Target, thiamine biosynthesis protein ThiS: MLTDMTLQINGQTRSFPEPVPSTLDQVLLELGMKADRIAVERNGEIVPRTQWSETAVQSGDRLEVVHFVGGGSSASS

Starting binder, a nanobody (VHH): QVQLQESGGGLVQAGGSLRLSCAASGSISDTQLMTWYRQAPGKQREWVAIMYDEDELFIASSVEGRFTLSRDNAKNTVYLQMNSLKPEDTAVYYCNLHQGNRAYWGQGTQVTVSS

The site on ThiS centers on the strand and loop from Ile38 to Pro48 and the helix beginning at Arg49. It also includes Asp36, Arg37, the neighboring strand at Val66 and His67, and the loop from Phe68 onward. Both chains are numbered sequentially, without an antibody numbering scheme, and every mutation is in the binder. All structures and effects on binding described here are computed rather than measured.

In the starting model, binder Leu33, Trp47 and Ile50 surround target Ile46, whose backbone forms a hydrogen bond with binder Tyr37. Binder Tyr52 and His98 meet target Pro48, and binder Phe58 lies across the strands. Binder Gln32 hydrogen-bonds to target Thr50, and binder Arg45 pairs with target Glu45. Each design is made from, and compared with, the best so far, called the working design.

The first design mutates Glu56 to Trp in CDR2, where the glutamate forms a salt bridge with target Arg49. Predicted binding is stronger, and this becomes the working design. The tryptophan rests against target Asp36, Arg37 and Arg49, while binder Tyr52 gains contact with target Val47. A broad indole ring suits the long side chains and flat charged ends of arginines, which may more than repay the lost ion pair.

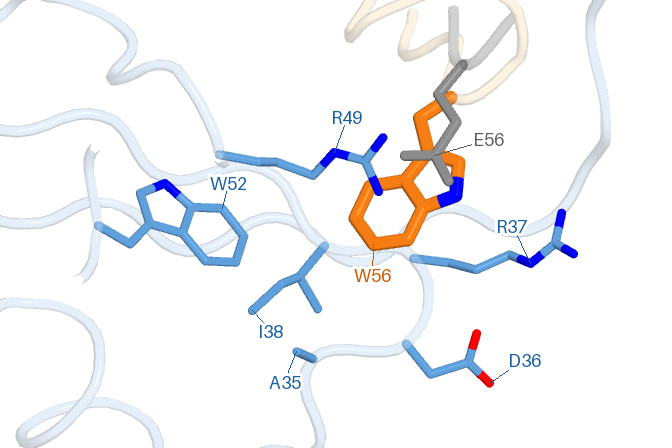
Glu56 to Trp near target Asp36, Arg37 and Arg49, with the old side chain gray, the new one orange and target residues blue. Throughout, dashed lines are the polar contacts of just the one model drawn; the text counts only contacts that most of the models share.

The next design changes Phe58 to Leu. This CDR2 ring covers target Arg37, Ile38, Ala39, Val66, His67 and Phe68. The variant is predicted to bind far more weakly and cannot be placed reliably on the target. Leucine is hydrophobic too, but probably lacks the flat area needed to span this patch.

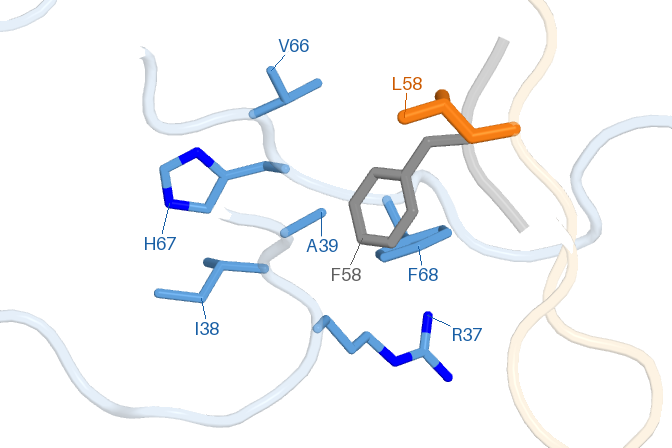
Phe58 to Leu beside target Arg37 to Ala39 and Val66 to Phe68.

Glu54, a CDR2 residue with no lasting target contact, is then changed to Asn. The mutation is predicted to be neutral and is not kept. Asparagine also finds no partner; elsewhere, binder Gln32 gains a hydrogen bond to target Thr50 and binder Phe58 loses contact with target His67. The charge at position 54 appears dispensable in this background.

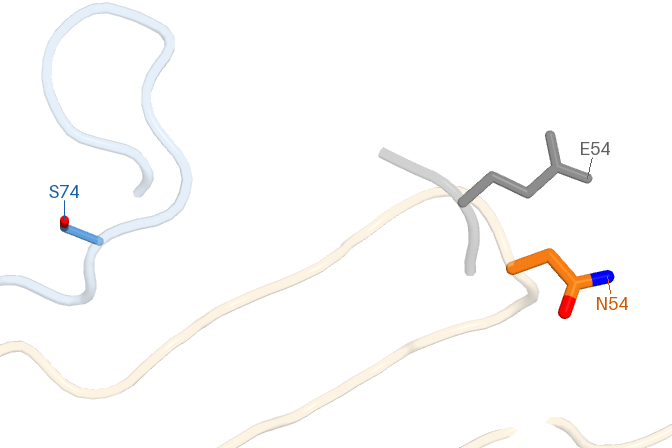
Glu54 to Asn, shown with target Ser74.

Phe58 to Val alters the residue lying across the target strands around Ala39 and Val66. Predicted binding is weaker, so Phe58 stays. Valine reaches only target Phe68, and the binder shifts: its Ile50 and Tyr52 also meet Phe68, and its Thr35 settles against target Ile46. Binder Tyr52 loses target Ala39, Ile46 and a hydrogen bond to the Val40 backbone. The ring thus seems to help position its neighbors, although the contacts do not show why valine costs less than leucine.

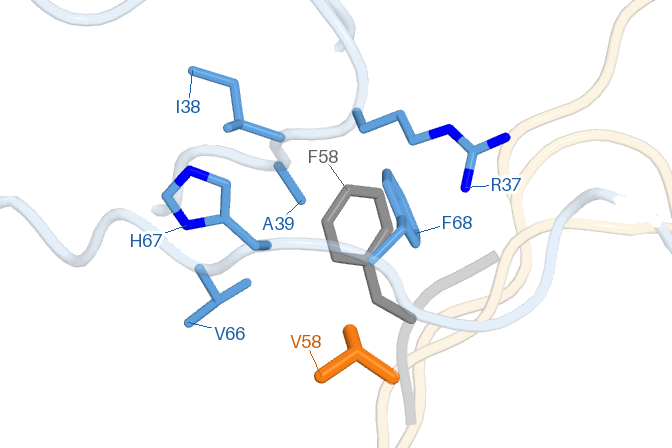
Phe58 to Val with target Arg37 to Ala39 and Val66 to Phe68.

In CDR1, Thr35 only grazes target Ile46, and the following design mutates it to Asp. This is predicted to be strongly deleterious, with no dependable model of the complex. A carboxylate beside the hydrophobic cluster around Ile46 would probably shed water without gaining a compensating partner.

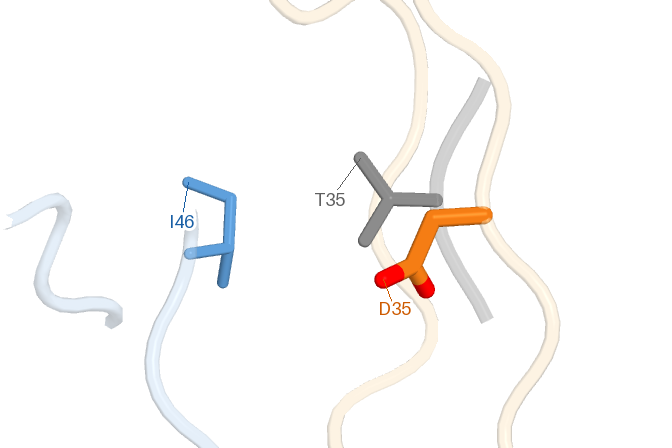
Thr35 to Asp near target Ile46, with the variant overlaid on the earlier design's pose.

His98 to Phe replaces the CDR3 residue that sits against target Pro48. Predicted binding is much weaker, and the binding mode becomes uncertain. Aromatic rings often stack well on proline, so the loss may reflect a need for histidine's smaller size or polar nitrogens.

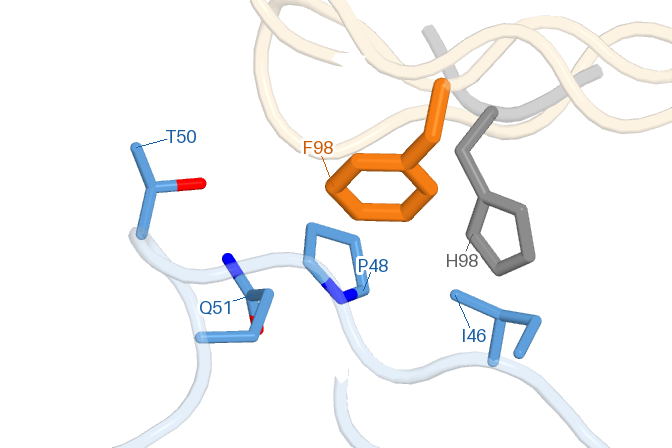
His98 to Phe near target Ile46, Pro48, Thr50 and Gln51.

One design combines Trp56 to Val with Gly100 to Thr. The tryptophan contacts target Asp36, Arg37 and Arg49, while the CDR3 glycine just brushes target Gln51. The pair is predicted to bind much more weakly and yields no credible arrangement on ThiS. Valine offers less surface to the arginines, and threonine could restrict the CDR3 backbone, but their effects cannot be separated.

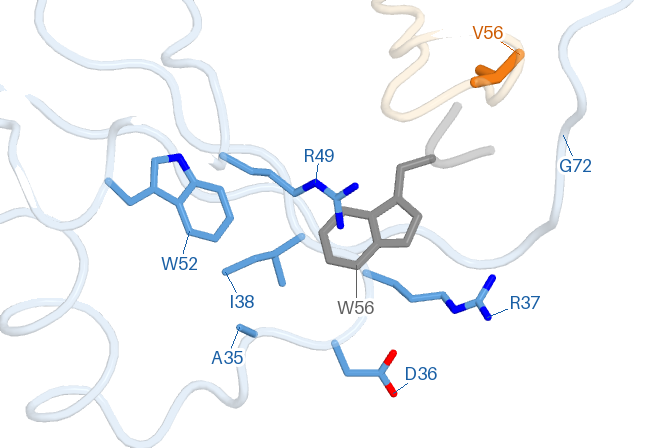
Trp56 to Val, overlaid on the earlier design's pose, near target Asp36, Arg37 and Arg49.

Ile50 to Pro is next paired with Phe58 to Ile. Both lie in CDR2, the former against target Ile46 and the latter over the patch around target Ala39 and Val66. Together they are predicted to be highly deleterious, and the binder's position is unresolved. Proline may distort the binder's strand, and isoleucine lacks the aromatic face; either could account for the result.

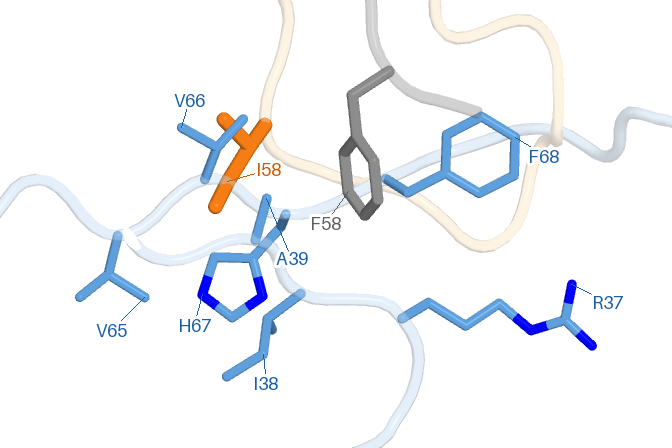
Phe58 to Ile, overlaid on the earlier design's pose, with target Arg37 to Ala39 and Val65 to Phe68.

Phe58 to Met puts a long, flexible side chain where the ring meets target Arg37 to Ala39 and Val66 to Phe68. Predicted binding is far weaker, without a trustworthy complex. Taken with leucine and valine, this suggests that the patch requires the shape of a ring as well as hydrophobicity.

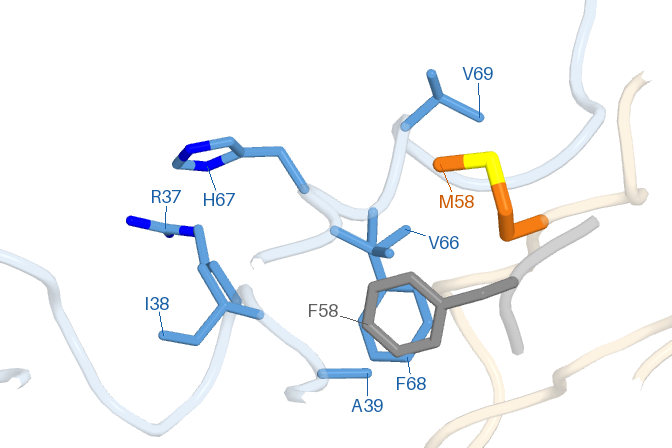
Phe58 to Met beside target Arg37 to Ala39 and Val66 to Val69.

Leu33 in CDR1 nestles against target Ile46 and Pro48, and is mutated to Tyr. This design is predicted to bind far more weakly, and no reliable orientation emerges. The longer, rigid ring may not fit a space already bordered by other binder side chains.

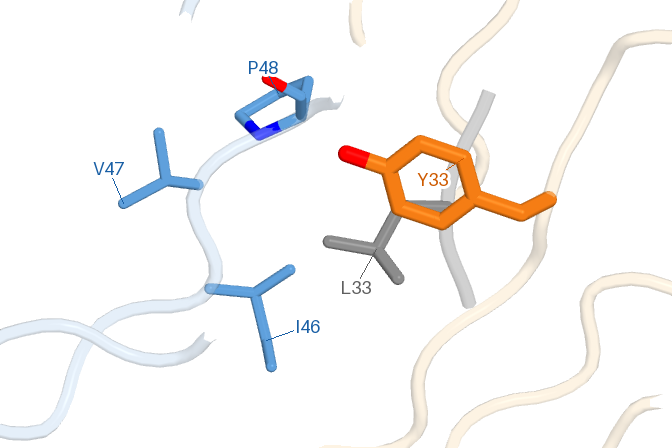
Leu33 to Tyr beside target Ile46, Val47 and Pro48.

Another design joins Ile50 to Val with Glu54 to Gln. The isoleucine contacts target Ile46, whereas the glutamate has no consistent partner. Predicted binding is much weaker, and the complex is poorly defined. Since asparagine is tolerated at position 54, looser packing against Ile46 is a plausible cause, but neither mutation is tested alone.

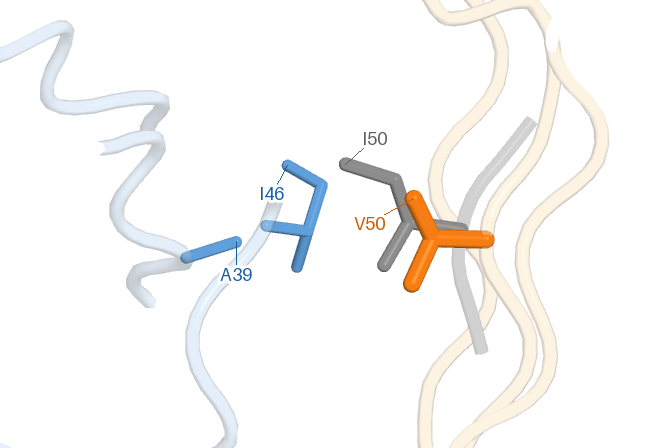
Ile50 to Val near target Ala39 and Ile46.

Glu54 to Tyr places an aromatic ring at a position making no regular contact with ThiS. The mutation is predicted to be strongly deleterious, leaving the binder without a convincing placement. The contacts offer no explanation, though a bulky residue might disturb the CDR2 turn.

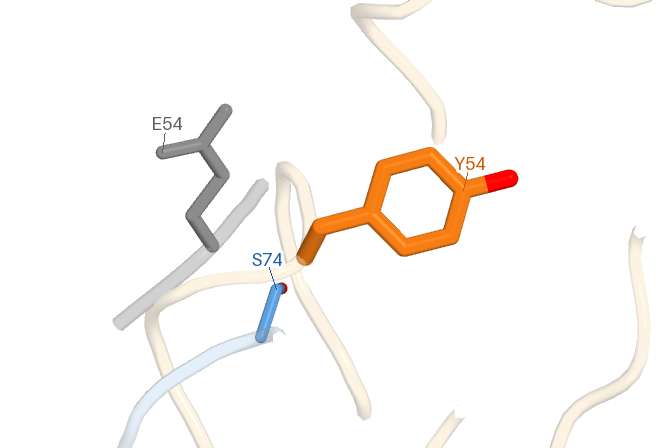
Glu54 to Tyr, overlaid on the earlier design's pose, with target Ser74.

Met51, also in CDR2 and without a persistent target contact, is changed to Ser. The design is predicted to bind more weakly and is set aside. Serine does not engage the target either, so any effect is presumably indirect.

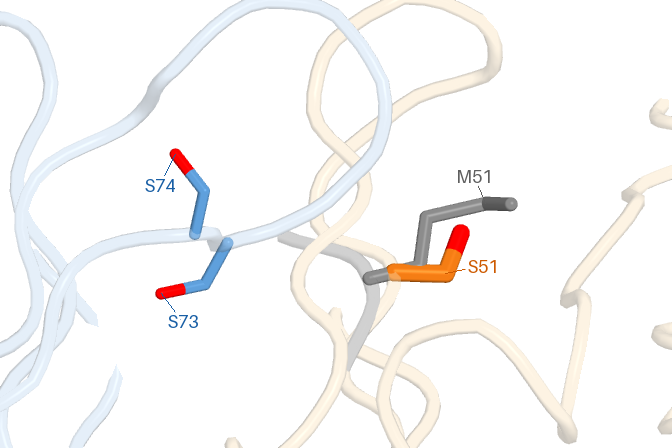
Met51 to Ser, shown with target Ser73 and Ser74.

Leu57 to Ile changes the branching of a CDR2 residue that lightly touches target Phe68. Predicted binding is essentially unchanged, and Leu57 remains. Isoleucine skims target Phe68 and Ser73, and binder Glu64 gains contact with target Gly72. These peripheral contacts appear to add little.

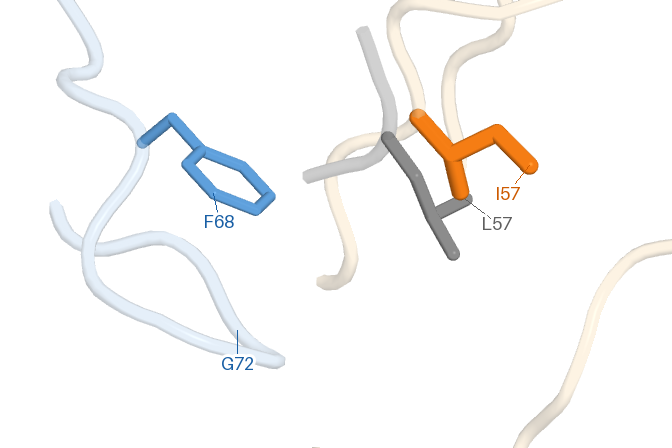
Leu57 to Ile near target Phe68 and Gly72.

Ile50 to Leu keeps the size but moves the branch point of the side chain lying against target Ile46. Predicted binding is far weaker, so Ile50 stays. Leucine reaches target Ala39 as well as Ile46, and binder Tyr52 gains a hydrogen bond to the backbone of target Arg49. However, Tyr52 loses its contacts with target Ile46 and Val47 and its hydrogen bond to the Val40 backbone. The exact shape of isoleucine therefore seems to matter, perhaps because it fills this space while leaving the tyrosine well seated.

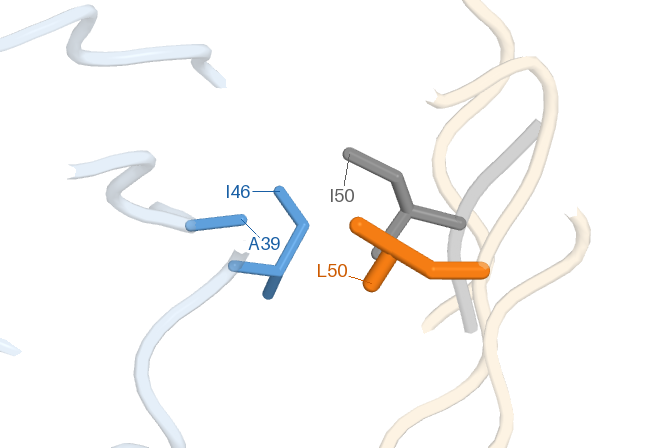
Ile50 to Leu beside target Ala39 and Ile46.

Met51 to Asp is then combined with Leu57 to Val. The methionine has no stable contact with ThiS, and the leucine only grazes target Phe68. The pair is predicted to be beneficial, and both mutations enter the working design. Aspartate likewise has no steady target partner and valine just brushes Phe68, so the contacts do not explain the gain. A change in CDR2 conformation is possible, but neither mutation can be credited alone.

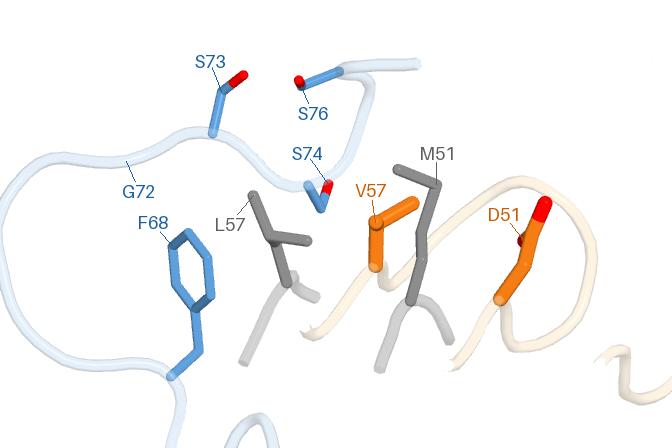
Leu57 to Val and Met51 to Asp, shown with target Phe68, Gly72, Ser73, Ser74 and Ser76.

Asp55 to Thr removes a CDR2 carboxylate that forms a salt bridge with target Arg49 in the working design. Predicted binding is weaker, and Asp55 is retained. Threonine makes only marginal contact with the arginine, so the lost charge pairing is the likely cost.

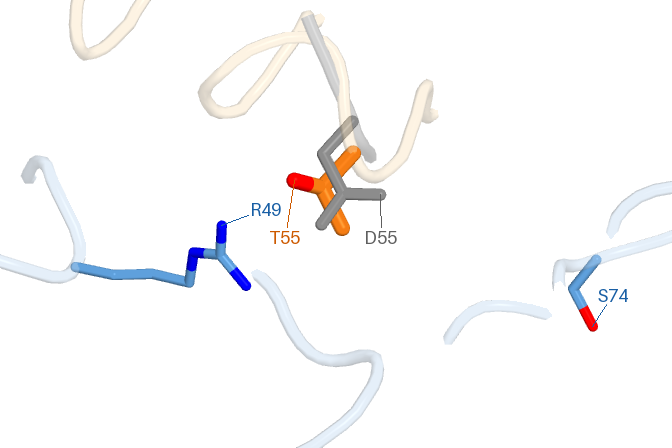
Asp55 to Thr with target Arg49 and Ser74.

Asp53, another CDR2 residue in a salt bridge with target Arg49, is mutated to Gly. This design is predicted to bind more tightly and becomes the working design. Glycine scarcely touches the arginine, but binder Glu54 now forms a salt bridge with it, and the backbone of binder Tyr52 gains a hydrogen bond to it. Glycine's flexibility probably lets the turn engage Arg49 in a more favorable way.

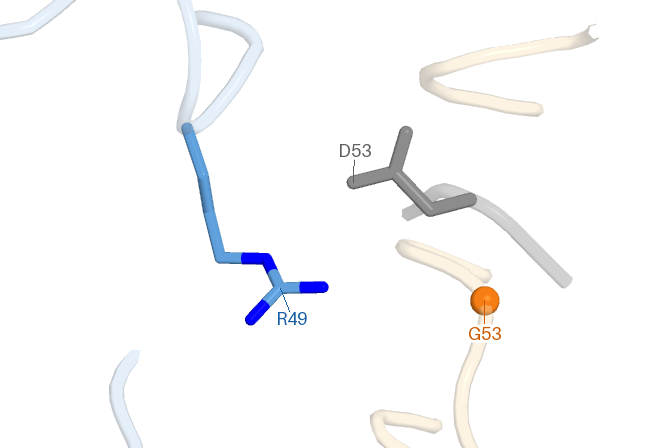
Asp53 to Gly beside target Arg49.

The best design overall carries Met51 to Asp, Asp53 to Gly, Glu56 to Trp and Leu57 to Val, all in CDR2. Its predicted binding is far stronger than that of the starting nanobody, and its interface is modelled with moderate confidence.

Final binder: QVQLQESGGGLVQAGGSLRLSCAASGSISDTQLMTWYRQAPGKQREWVAIDYGEDWVFIASSVEGRFTLSRDNAKNTVYLQMNSLKPEDTAVYYCNLHQGNRAYWGQGTQVTVSS

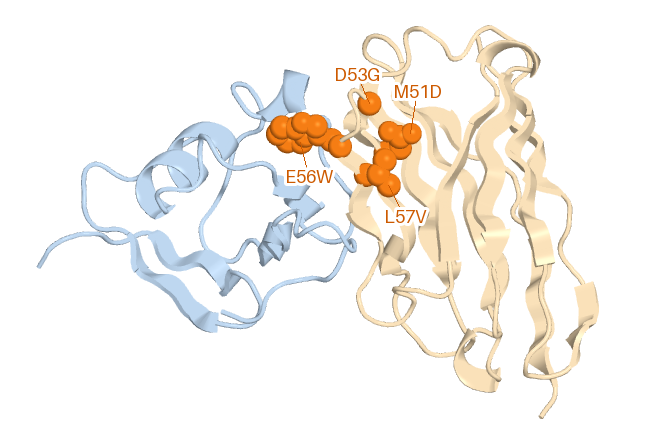
The final complex, with the target pale blue, the binder pale orange and side chains that differ from the start as orange spheres.

The predictions favor a closely fitted hydrophobic center. Target Ile46 and Pro48 are best served by binder Leu33, Ile50 and His98, supported by Tyr37 and Trp47, which are never varied. Tyr52, also unvaried, spans this center and hydrogen-bonds to the backbone of target Val40 and Val47. The patch around target Ala39, Val66 and Phe68 favors the flat ring of binder Phe58, and target Arg37 and Arg49 favor the broad ring of binder Trp56. Arg49 also appears to want an acidic partner, supplied in the final model by binder Glu54 next to a flexible Gly53. Binder Asp55 is preferred to threonine and ends with its backbone hydrogen-bonded to target Arg37, while binder Asp51 and Val57 are supported only as a pair. The predictions disfavor aliphatic residues at binder position 58, reshaping Ile50, larger rings at 33 or 98, an acid at 35, tyrosine at 54 and serine at 51.